Reshaping an antibody Fv against a Micrococcales ribonuclease H

The surface this antibody covers on ribonuclease H from Micrococcales centres on an exposed loop, flanked by parts of two helices and the end of a strand. It offers backbone groups, hydrophobic side chains and charges of both signs. Nothing here is measured in a lab: every structure is computed, and every outcome is a prediction.

Target sequence: MTAAPGNPPAPHGLHHVELWVPVHERTLGPWGWLLGRLGYACTSTWADGSRWDLGDTYLVLESGPDVQPVPHDRVRPGVNHLAFWAGAPGDVDTLMRDAVGRGWQPLFADRYPHAGGPDHYAGYLEDGDGFEVELVAAPEVVTPRPAA

Starting design: VH: EVQLQESGPSLVKPSQTLSLTCSVTGDSITNDDRSWIRKFPGNKLEYMGYINVSGNTNYHPSLKSRISITRDTSKNQYYLQLNSVTTEDTATYYCASRPGLVWGAGTTVTVSS VL: DIVLTQSPATLSVTPGDSVSLSCRASQSVSSFFHWYQQKSHESPRLLIKYATDRASGIPSRFSGSGSGTDFTLSINSVETEDFGMYFCQQLASRTQTFGGGTKLEIK

Predicted complex (target, then binder):
């Protein structure tokens, strides 16, 4: 797709997110597994970071000299968690089960899969450093049944 | 095929440190969370804790002051240390994946004078 | 801690009987819940994972049902190799816990 001269591309969501983590090597295992399962590709790595692309958006995981040596605290003002599209409800269920043992801990298991509301099918996970992710099911397209 | 095998002493004196090794074959120990579980006389099971794929640990609160779980990725082994043991720590000790999908054969440890 | 209460503590049956074992959680664990069998001098054997999914190699006479707080392990037509201990586990919290067990014994 080529934009005409003088017309900028239409905006369509986030360009990227940078996630600053305490130790990139420690984060890479759990997050690499999850992002790979969600369809992200690792397109670049460097000493203290990596870049993960899906379509027109990417995520950077990094630690480095500017990251302050304090524990992550997702309940302070800022970003509480990231949410990802994760397929159909069955795909969310499979990811939530597979994540146990891959460095992820289920959150809100007492309300799974509707912790975000009765019409919201999602699972919530926390990594070993306290970063939270949400896996959100896409709405299912219902095809009308033919008349008998 | 993933296999886990416990090794260590079968007898430990009270007040000493119990040290056990879990050797893993068929998978890297960093590909799954790795746990220790014990079964007391009388068939009670206790989940002691785990080391996750990132190397962070989580311990049962009743053991937190005396338990340590560590790993050596170059040997594909992980370890249990339990300090200041008493006769109440007599049990069969298992290593297992955290979801409980794979278990070792178990090793019986008696704490006695 | 999430407390898992298994009942009955002992279940005496004749081979060929069908039985149900109960496990109740003190709070919802959704489907983050497993069933194990343990015979004397053996490791625990995973029977049912995630409340309903039969583990590889487990005979079809074993089935699991339930979600949330109330879980059932059913054994259709008990065989002689089925006698032993059965216990449940929750993995919804970081502090995983086991039930106290049900002994399945020959009548």
């Amino acid at each position: 797709m080529t934009a005409a001269p003088g017309n900028p591309p239409a905006p369509h969501g986030l360009h990227h997110v940078e996630l600053w983590v305490p130790v990139h090597e420690r984060t890479l295992g759990p997050w690499g597994w999850l992002l790979g399962r969600l369809g992200y590709a690792c397109t670049s790595t460097w000493a203290d970071g990596s870049r993960w692309d899906l379509g027109d958006t990417y995520l950077v995981l990094e630690s480095g000299p500017d990251v302050q040596p304090v524990p992550h605290d997702r309940v302070r003002p800022g970003v509480n968690h990231l949410a990802f599209w994760a397929g159909a409800p069955g795909d969310v269920d499979t990811l939530m089960r597979d994540a146990v043992g891959r460095g992820w801990q289920p959150l809100f298991a007492d309300r799974y899969p509707h912790a975000g509301g009765p019409d919201h099918y999602a699972g919530y996970l926390e990594d070993g450093d306290g970063f939270e992710v949400e896996l959100v099911a896409a709405p299912e397209v219902v095809t009308p049944r033919p008349a008998a | 095929e993933v296999q886990l095998q416990e090794s260590g002493p079968s007898l430990v004196k009270p007040s000493q440190t119990l040290s056990l090794t879990c050797s893993v074959t068929g998978d890297s120990i960093t590909n799954d969370d790795r746990s220790w579980i014990r079964k007391f006389p009388g068939n009670k099971l206790e989940y002691m804790g785990y080391i996750n794929v990132s190397g962070n640990t989580n311990y049962h609160p009743s053991l937190k002051s005396r338990i340590s779980i560590t790993r050596d990725t170059s040997k594909n082994q992980y370890y249990l240390q339990l300090n200041s043991v008493t006769t109440e720590d007599t049990a069969t000790y298992y290593c297992a994946s955290r979801p409980g999908l794979v278990w070792g054969a178990g090793t019986t440890v008696t704490v006695s004078s | 801690d999430i407390v898992l209460t298994q009942s009955p503590a002992t279940l005496s049956v004749t081979p060929g009987d069908s039985v149900s074992l109960s496990c109740r959680a003190s709070q919802s664990v959704s489907s983050f819940f497993h069933w194990y069998q343990q015979k004397s001098h053996e490791s625990p054997r995973l029977l049912i994972k995630y409340a309903t999914d039969r583990a590889s190699g487990i005979p079809s006479r074993f089935s699991g049902s339930g979600s949330g707080t109330d879980f059932t392990l059913s054994i259709n037509s008990v065989e002689t190799e089925d006698f032993g201990m059965y216990f449940c586990q929750q993995l919804a919290s970081r502090t995983q816990t086991f039930g106290g067990g049900t002994k399945l014994e020959i009548k």

HC and LC mark the binder's heavy and light chains, each numbered sequentially. Every candidate is built on the current lead, initially the starting design, and compared with it.

Does HC N56D + LC Y50F + LC D53F qualify as an improvement? HC N56 hydrogen-bonds to the backbone of target G128. LC Y50 lies against target R97 and bonds to its backbone, while LC D53 forms a salt bridge with it.

Result: It doesn't; predicted binding drops sharply, and no reliable pose emerges. Stripping the hydroxyl and charge from around R97 may be costly, but the substitutions cannot be judged separately.

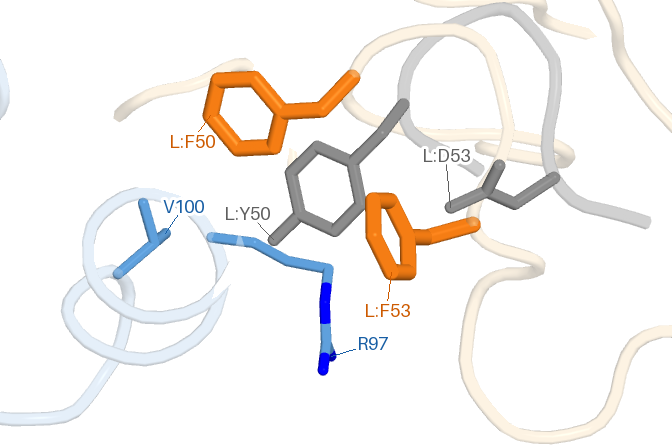
LC Y50F + LC D53F near target R97 and V100, with old side chains gray, new ones orange and target residues blue. The close-ups each come from a single predicted structure, whose polar contacts are dashed; the text counts only contacts that most of the models share.

True or false: HC D32S + HC V53L + LC Y50K would outperform the current lead. HC D32 grazes target G101, HC V53 rests on target P30 and R102, and LC Y50 holds target R97.

Result: False; it is predicted to do far worse. The model cannot place it confidently. Lysine beside R97 could be repelled, though the other substitutions may share the blame.

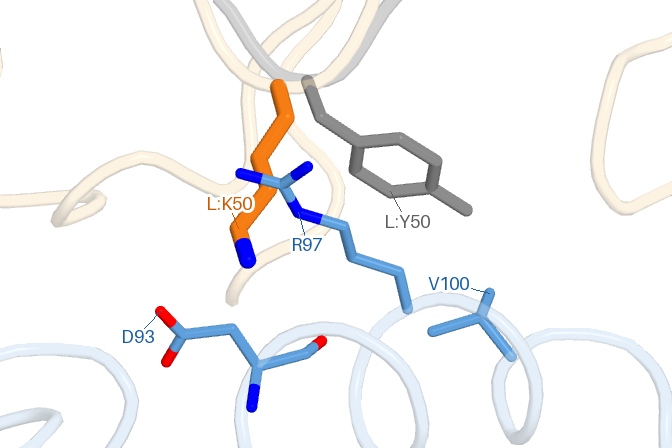
LC Y50K, laid onto the earlier design's pose, with target D93, R97 and V100.

Should LC S30A go into affinity maturation? This serine in CDR-L1 sits against target Y112.

Result: Yes; it is predicted to boost binding, and the candidate becomes the current lead. Alanine keeps the same contact. A methyl group may suit the aromatic ring better than a hydroxyl, but the contacts alone do not explain the gain.

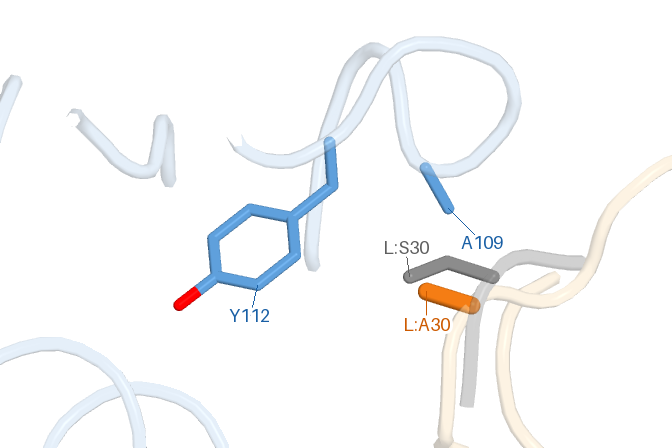
LC S30A with target A109 and Y112.

Does HC P99F lose affinity? The CDR-H3 proline nestles against target V100 and G101.

Result: Yes, predicted affinity falls steeply. Phenylalanine keeps only V100. HC N52 gains a bond to the target G128 backbone, but HC N31 loses its bond to target R102 and HC D33 lets go of G101. The large ring probably pushes CDR-H1 off the central loop.

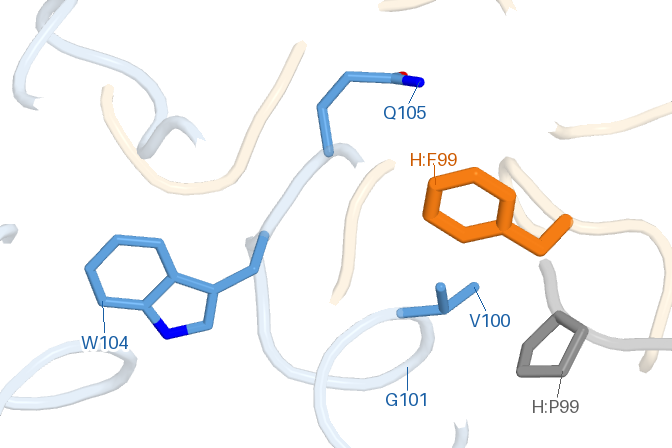
HC P99F with target V100, G101, W104 and Q105.

Does LC L91F earn a place by improving binding? The CDR-L3 leucine contacts target V100.

Result: It doesn't; predicted binding is flat, so leucine stays. Phenylalanine also contacts V100, while HC D32 gains a salt bridge to target R102 and HC P99 loses target G101. Either hydrophobic side chain seems to serve.

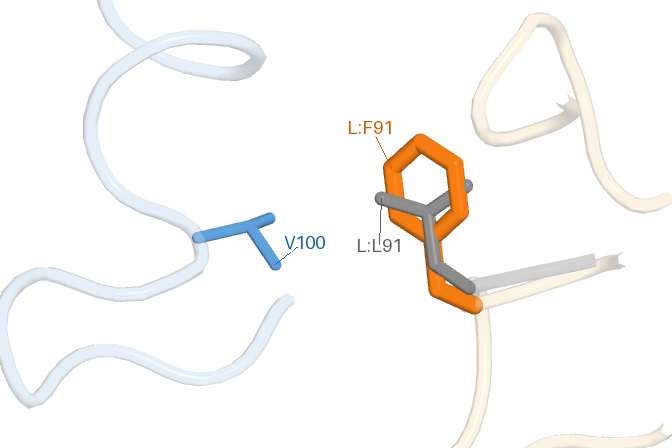
LC L91F with target V100.

True or false: LC S31D would beat the current lead. This CDR-L1 serine has no consistent contact with the target.

Result: False; the two are predicted to tie, and serine remains. Aspartate forms a salt bridge with target R97. That arginine already pairs with LC D53, so another acid may add little.

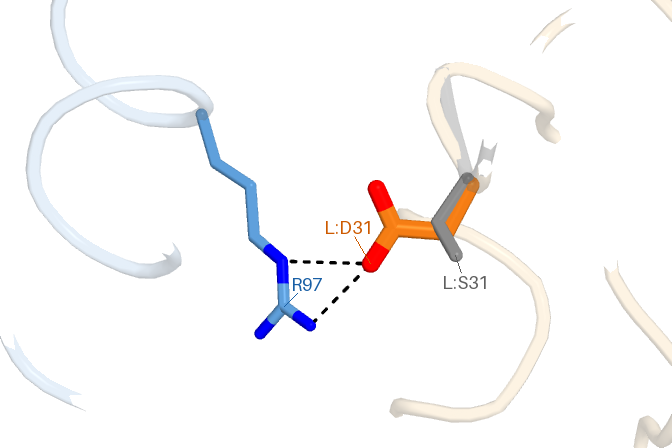
LC S31D with target R97.

Should LC Y50G + LC A92V move forward? LC Y50 leans on target R97 and bonds to its backbone, and LC A92 makes a backbone hydrogen bond to target Q105.

Result: No; the pair is predicted to undermine binding severely. Valine keeps the Q105 bond and reaches target A109, but glycine scarcely meets R97. HC N31, D33 and S54 also lose hydrogen bonds. The missing tyrosine is a plausible cause, though valine may contribute.

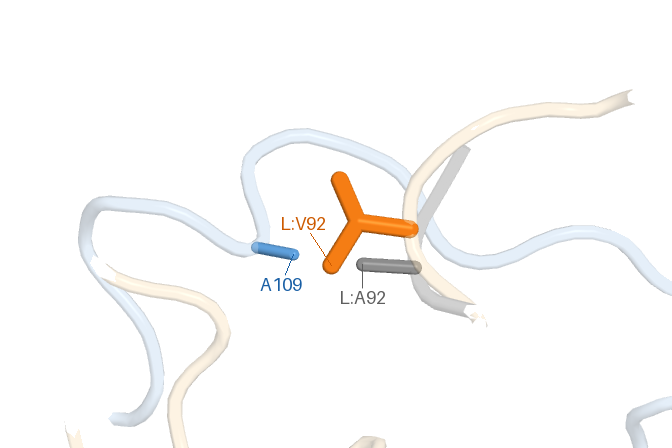
LC A92V with target A109.

Does HC D33Y cost affinity? This CDR-H1 aspartate fits against target G101, pairs with it backbone to backbone, and bonds to the backbone of target G103.

Result: Yes, the predicted loss is large, and no trustworthy pose remains. The glycine-rich turn probably needs a short hydrogen-bond acceptor that can approach closely, a role tyrosine is too bulky to fill.

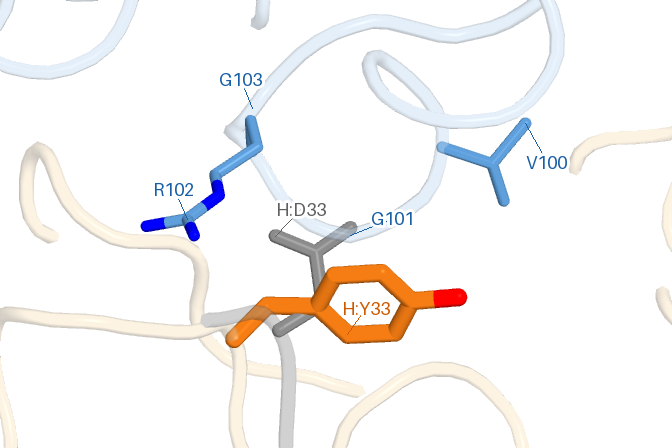
HC D33Y with target V100, G101, R102 and G103.

Does HC D33G + HC R98V + LC D53Q qualify as a gain? HC D33 grips target G101 and G103, HC R98 bonds to target Q105 and the W104 backbone, and LC D53 pairs with target R97.

Result: It doesn't; predicted binding goes far down, and the pose is uncertain. Charged partners vanish from separate sites at once, so no single loss can be blamed.

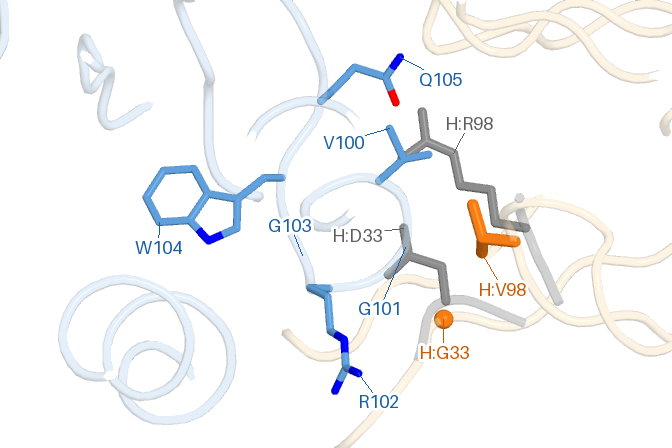
HC R98V + HC D33G with the target loop from V100 to Q105.

True or false: HC V53T + HC S54G would outperform the current lead. In CDR-H2, V53 touches target P30 and R102, while S54 rests on target R26 and bonds to its backbone.

Result: True, by prediction, and this becomes the current lead. Threonine keeps R102, and glycine only brushes target E25, R26 and P30. HC N56 gains hydrogen bonds to target R26 and D129, and HC D32 a salt bridge to R102. Together the substitutions may let CDR-H2 settle more comfortably.

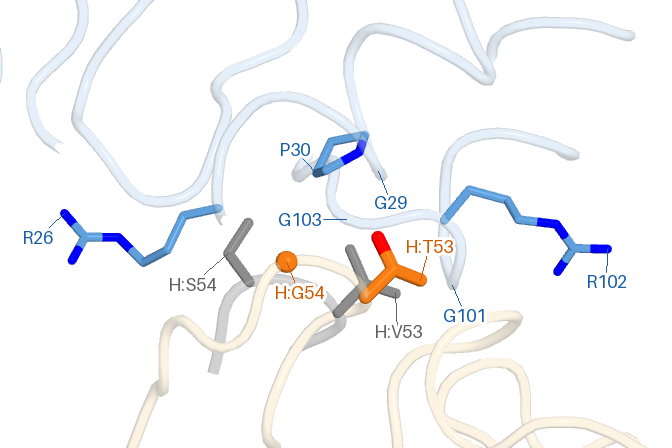
HC V53T + HC S54G with target R26, G29, P30 and G101 to G103.

Should HC D32Y + HC N52D + HC G55Q go into maturation? HC D32 pairs with target R102, HC N52 lies on target G103, and HC G55 skims target R26.

Result: Yes; predicted binding rises, making this the current lead. Tyrosine lies along R102 and hydrogen-bonds to it, aspartate keeps G103, and glutamine covers R26. HC T53 adds target G29 and a bond to the G103 backbone, and LC L91 a backbone bond to target Q105. These gains apparently outweigh the bonds lost from HC N56 to target R26 and G128 and from HC R98 to target W104. The credit belongs to the set.

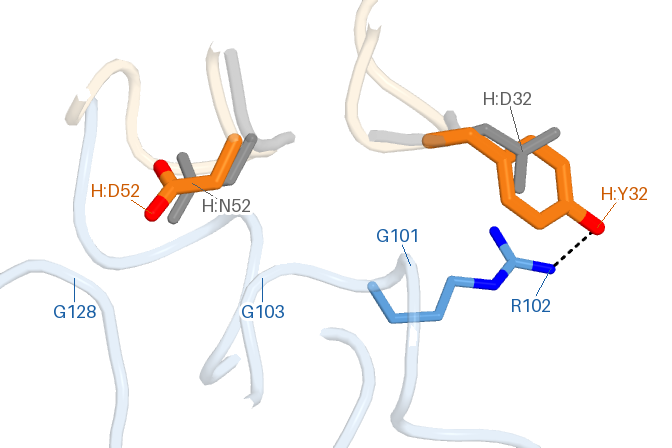
HC D32Y + HC N52D with target G101, R102, G103 and G128.

Does HC T53Y give up affinity? The threonine touches target G29 and R102 and bonds to the backbone of R102 and G103.

Result: Yes, predicted affinity falls. Tyrosine lies on target R26, G29 and P30 but makes neither bond. HC D52 and Q55 lose their contacts, although HC N56 regains its bond to target G128. Helix contact seems a poor trade for a close hold on the loop.

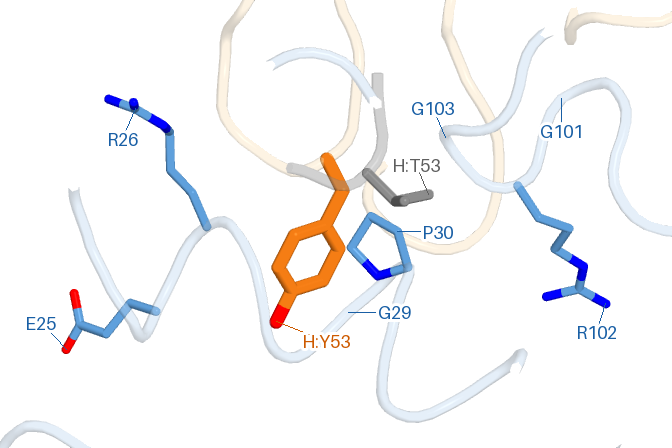
HC T53Y with target R26, G29, P30, R102 and G103.

Does LC S93D make the cut as an improvement? This CDR-L3 serine only grazes target Q105.

Result: It doesn't; predicted binding is level, and serine stays. Aspartate is just as peripheral, which probably explains why the charge matters little.

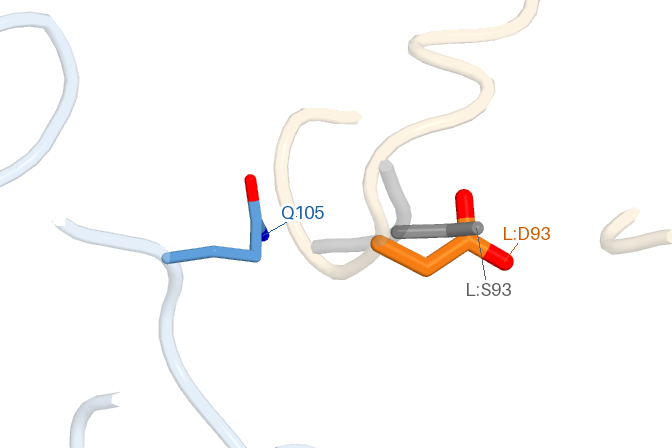
LC S93D with target Q105.

True or false: HC D33F + LC S28R + LC F32L would surpass the current lead. HC D33 holds the target's glycine-rich turn, LC S28 touches target D110, and LC F32 covers target M96, V100, P106 and A109.

Result: False; it is predicted to fall far short, with no dependable pose. Another ring at HC 33 could be enough to explain this, so the LC substitutions remain unjudged.

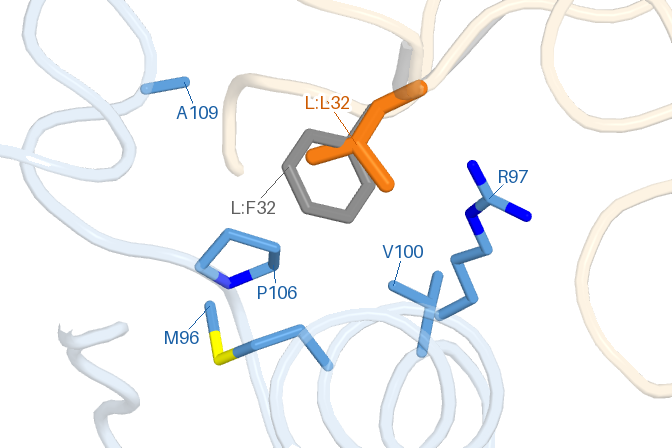
LC F32L, laid onto the earlier design's pose, with target M96, R97, V100, P106 and A109.

Should HC N31F + HC N56E + HC R98A be carried forward? HC N31 makes a backbone bond to target R102, HC N56 touches target G128 and bonds to D129, and HC R98 touches target G101 and bonds to Q105.

Result: No; predicted binding suffers heavily. Phenylalanine hardly reaches the loop, and alanine keeps G101 but loses Q105. Glutamate forms a salt bridge with target R26 yet sits near the like-charged D129. HC D52 and T53 lose contacts too. Lost bonds and repulsion may both contribute.

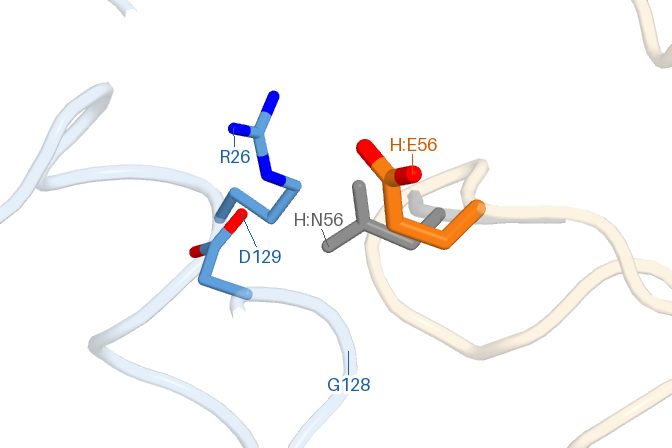
HC N56E with target R26, G128 and D129.

The best design overall carries LC S30A + HC D32Y + HC N52D + HC V53T + HC S54G + HC G55Q. It has a confidently modelled interface and is predicted to bind far better than the start.

Final design: VH: EVQLQESGPSLVKPSQTLSLTCSVTGDSITNYDRSWIRKFPGNKLEYMGYIDTGQNTNYHPSLKSRISITRDTSKNQYYLQLNSVTTEDTATYYCASRPGLVWGAGTTVTVSS VL: DIVLTQSPATLSVTPGDSVSLSCRASQSVASFFHWYQQKSHESPRLLIKYATDRASGIPSRFSGSGSGTDFTLSINSVETEDFGMYFCQQLASRTQTFGGGTKLEIK

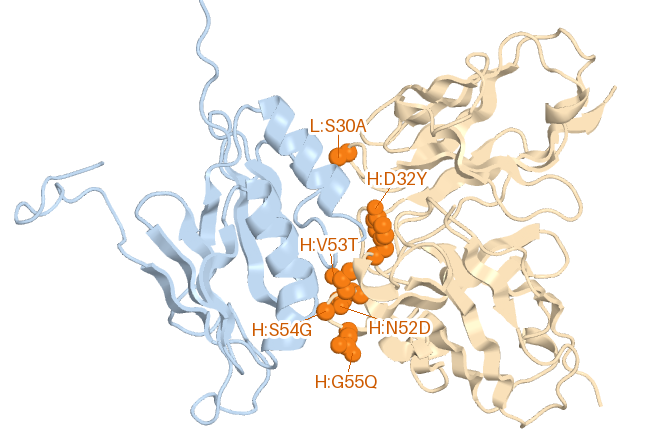
The final complex, with the target pale blue, the binder pale orange and side chains that differ from the start as orange spheres.

What does this target want from a binder? The predictions favor a close, polar fit to the backbone of target G101 to G103, supplied by HC N31, aspartate at HC 33 and threonine at HC 53, with compact HC P99 nearby. They also favor, as part of a group, tyrosine at HC 32 against target R102 and glutamine at HC 55 against target R26, beside a glycine at HC 54.

The modelled interface keeps LC Y50 and D53 on target R97, HC R98 on Q105, LC R94 on E126 and neutral HC N56 by D129, though none is tested alone. Hydrophobic side chains suit the rest: LC F32 over the target patch around V100, leucine or phenylalanine at LC 91, and alanine at LC 30 against target Y112.

The predictions argue against aromatic rings at HC 33, 53 and 99 and, less conclusively, against replacing LC Y50 or HC R98. Extra acids at LC 31 or 93 bring no expected gain, even where a salt bridge forms.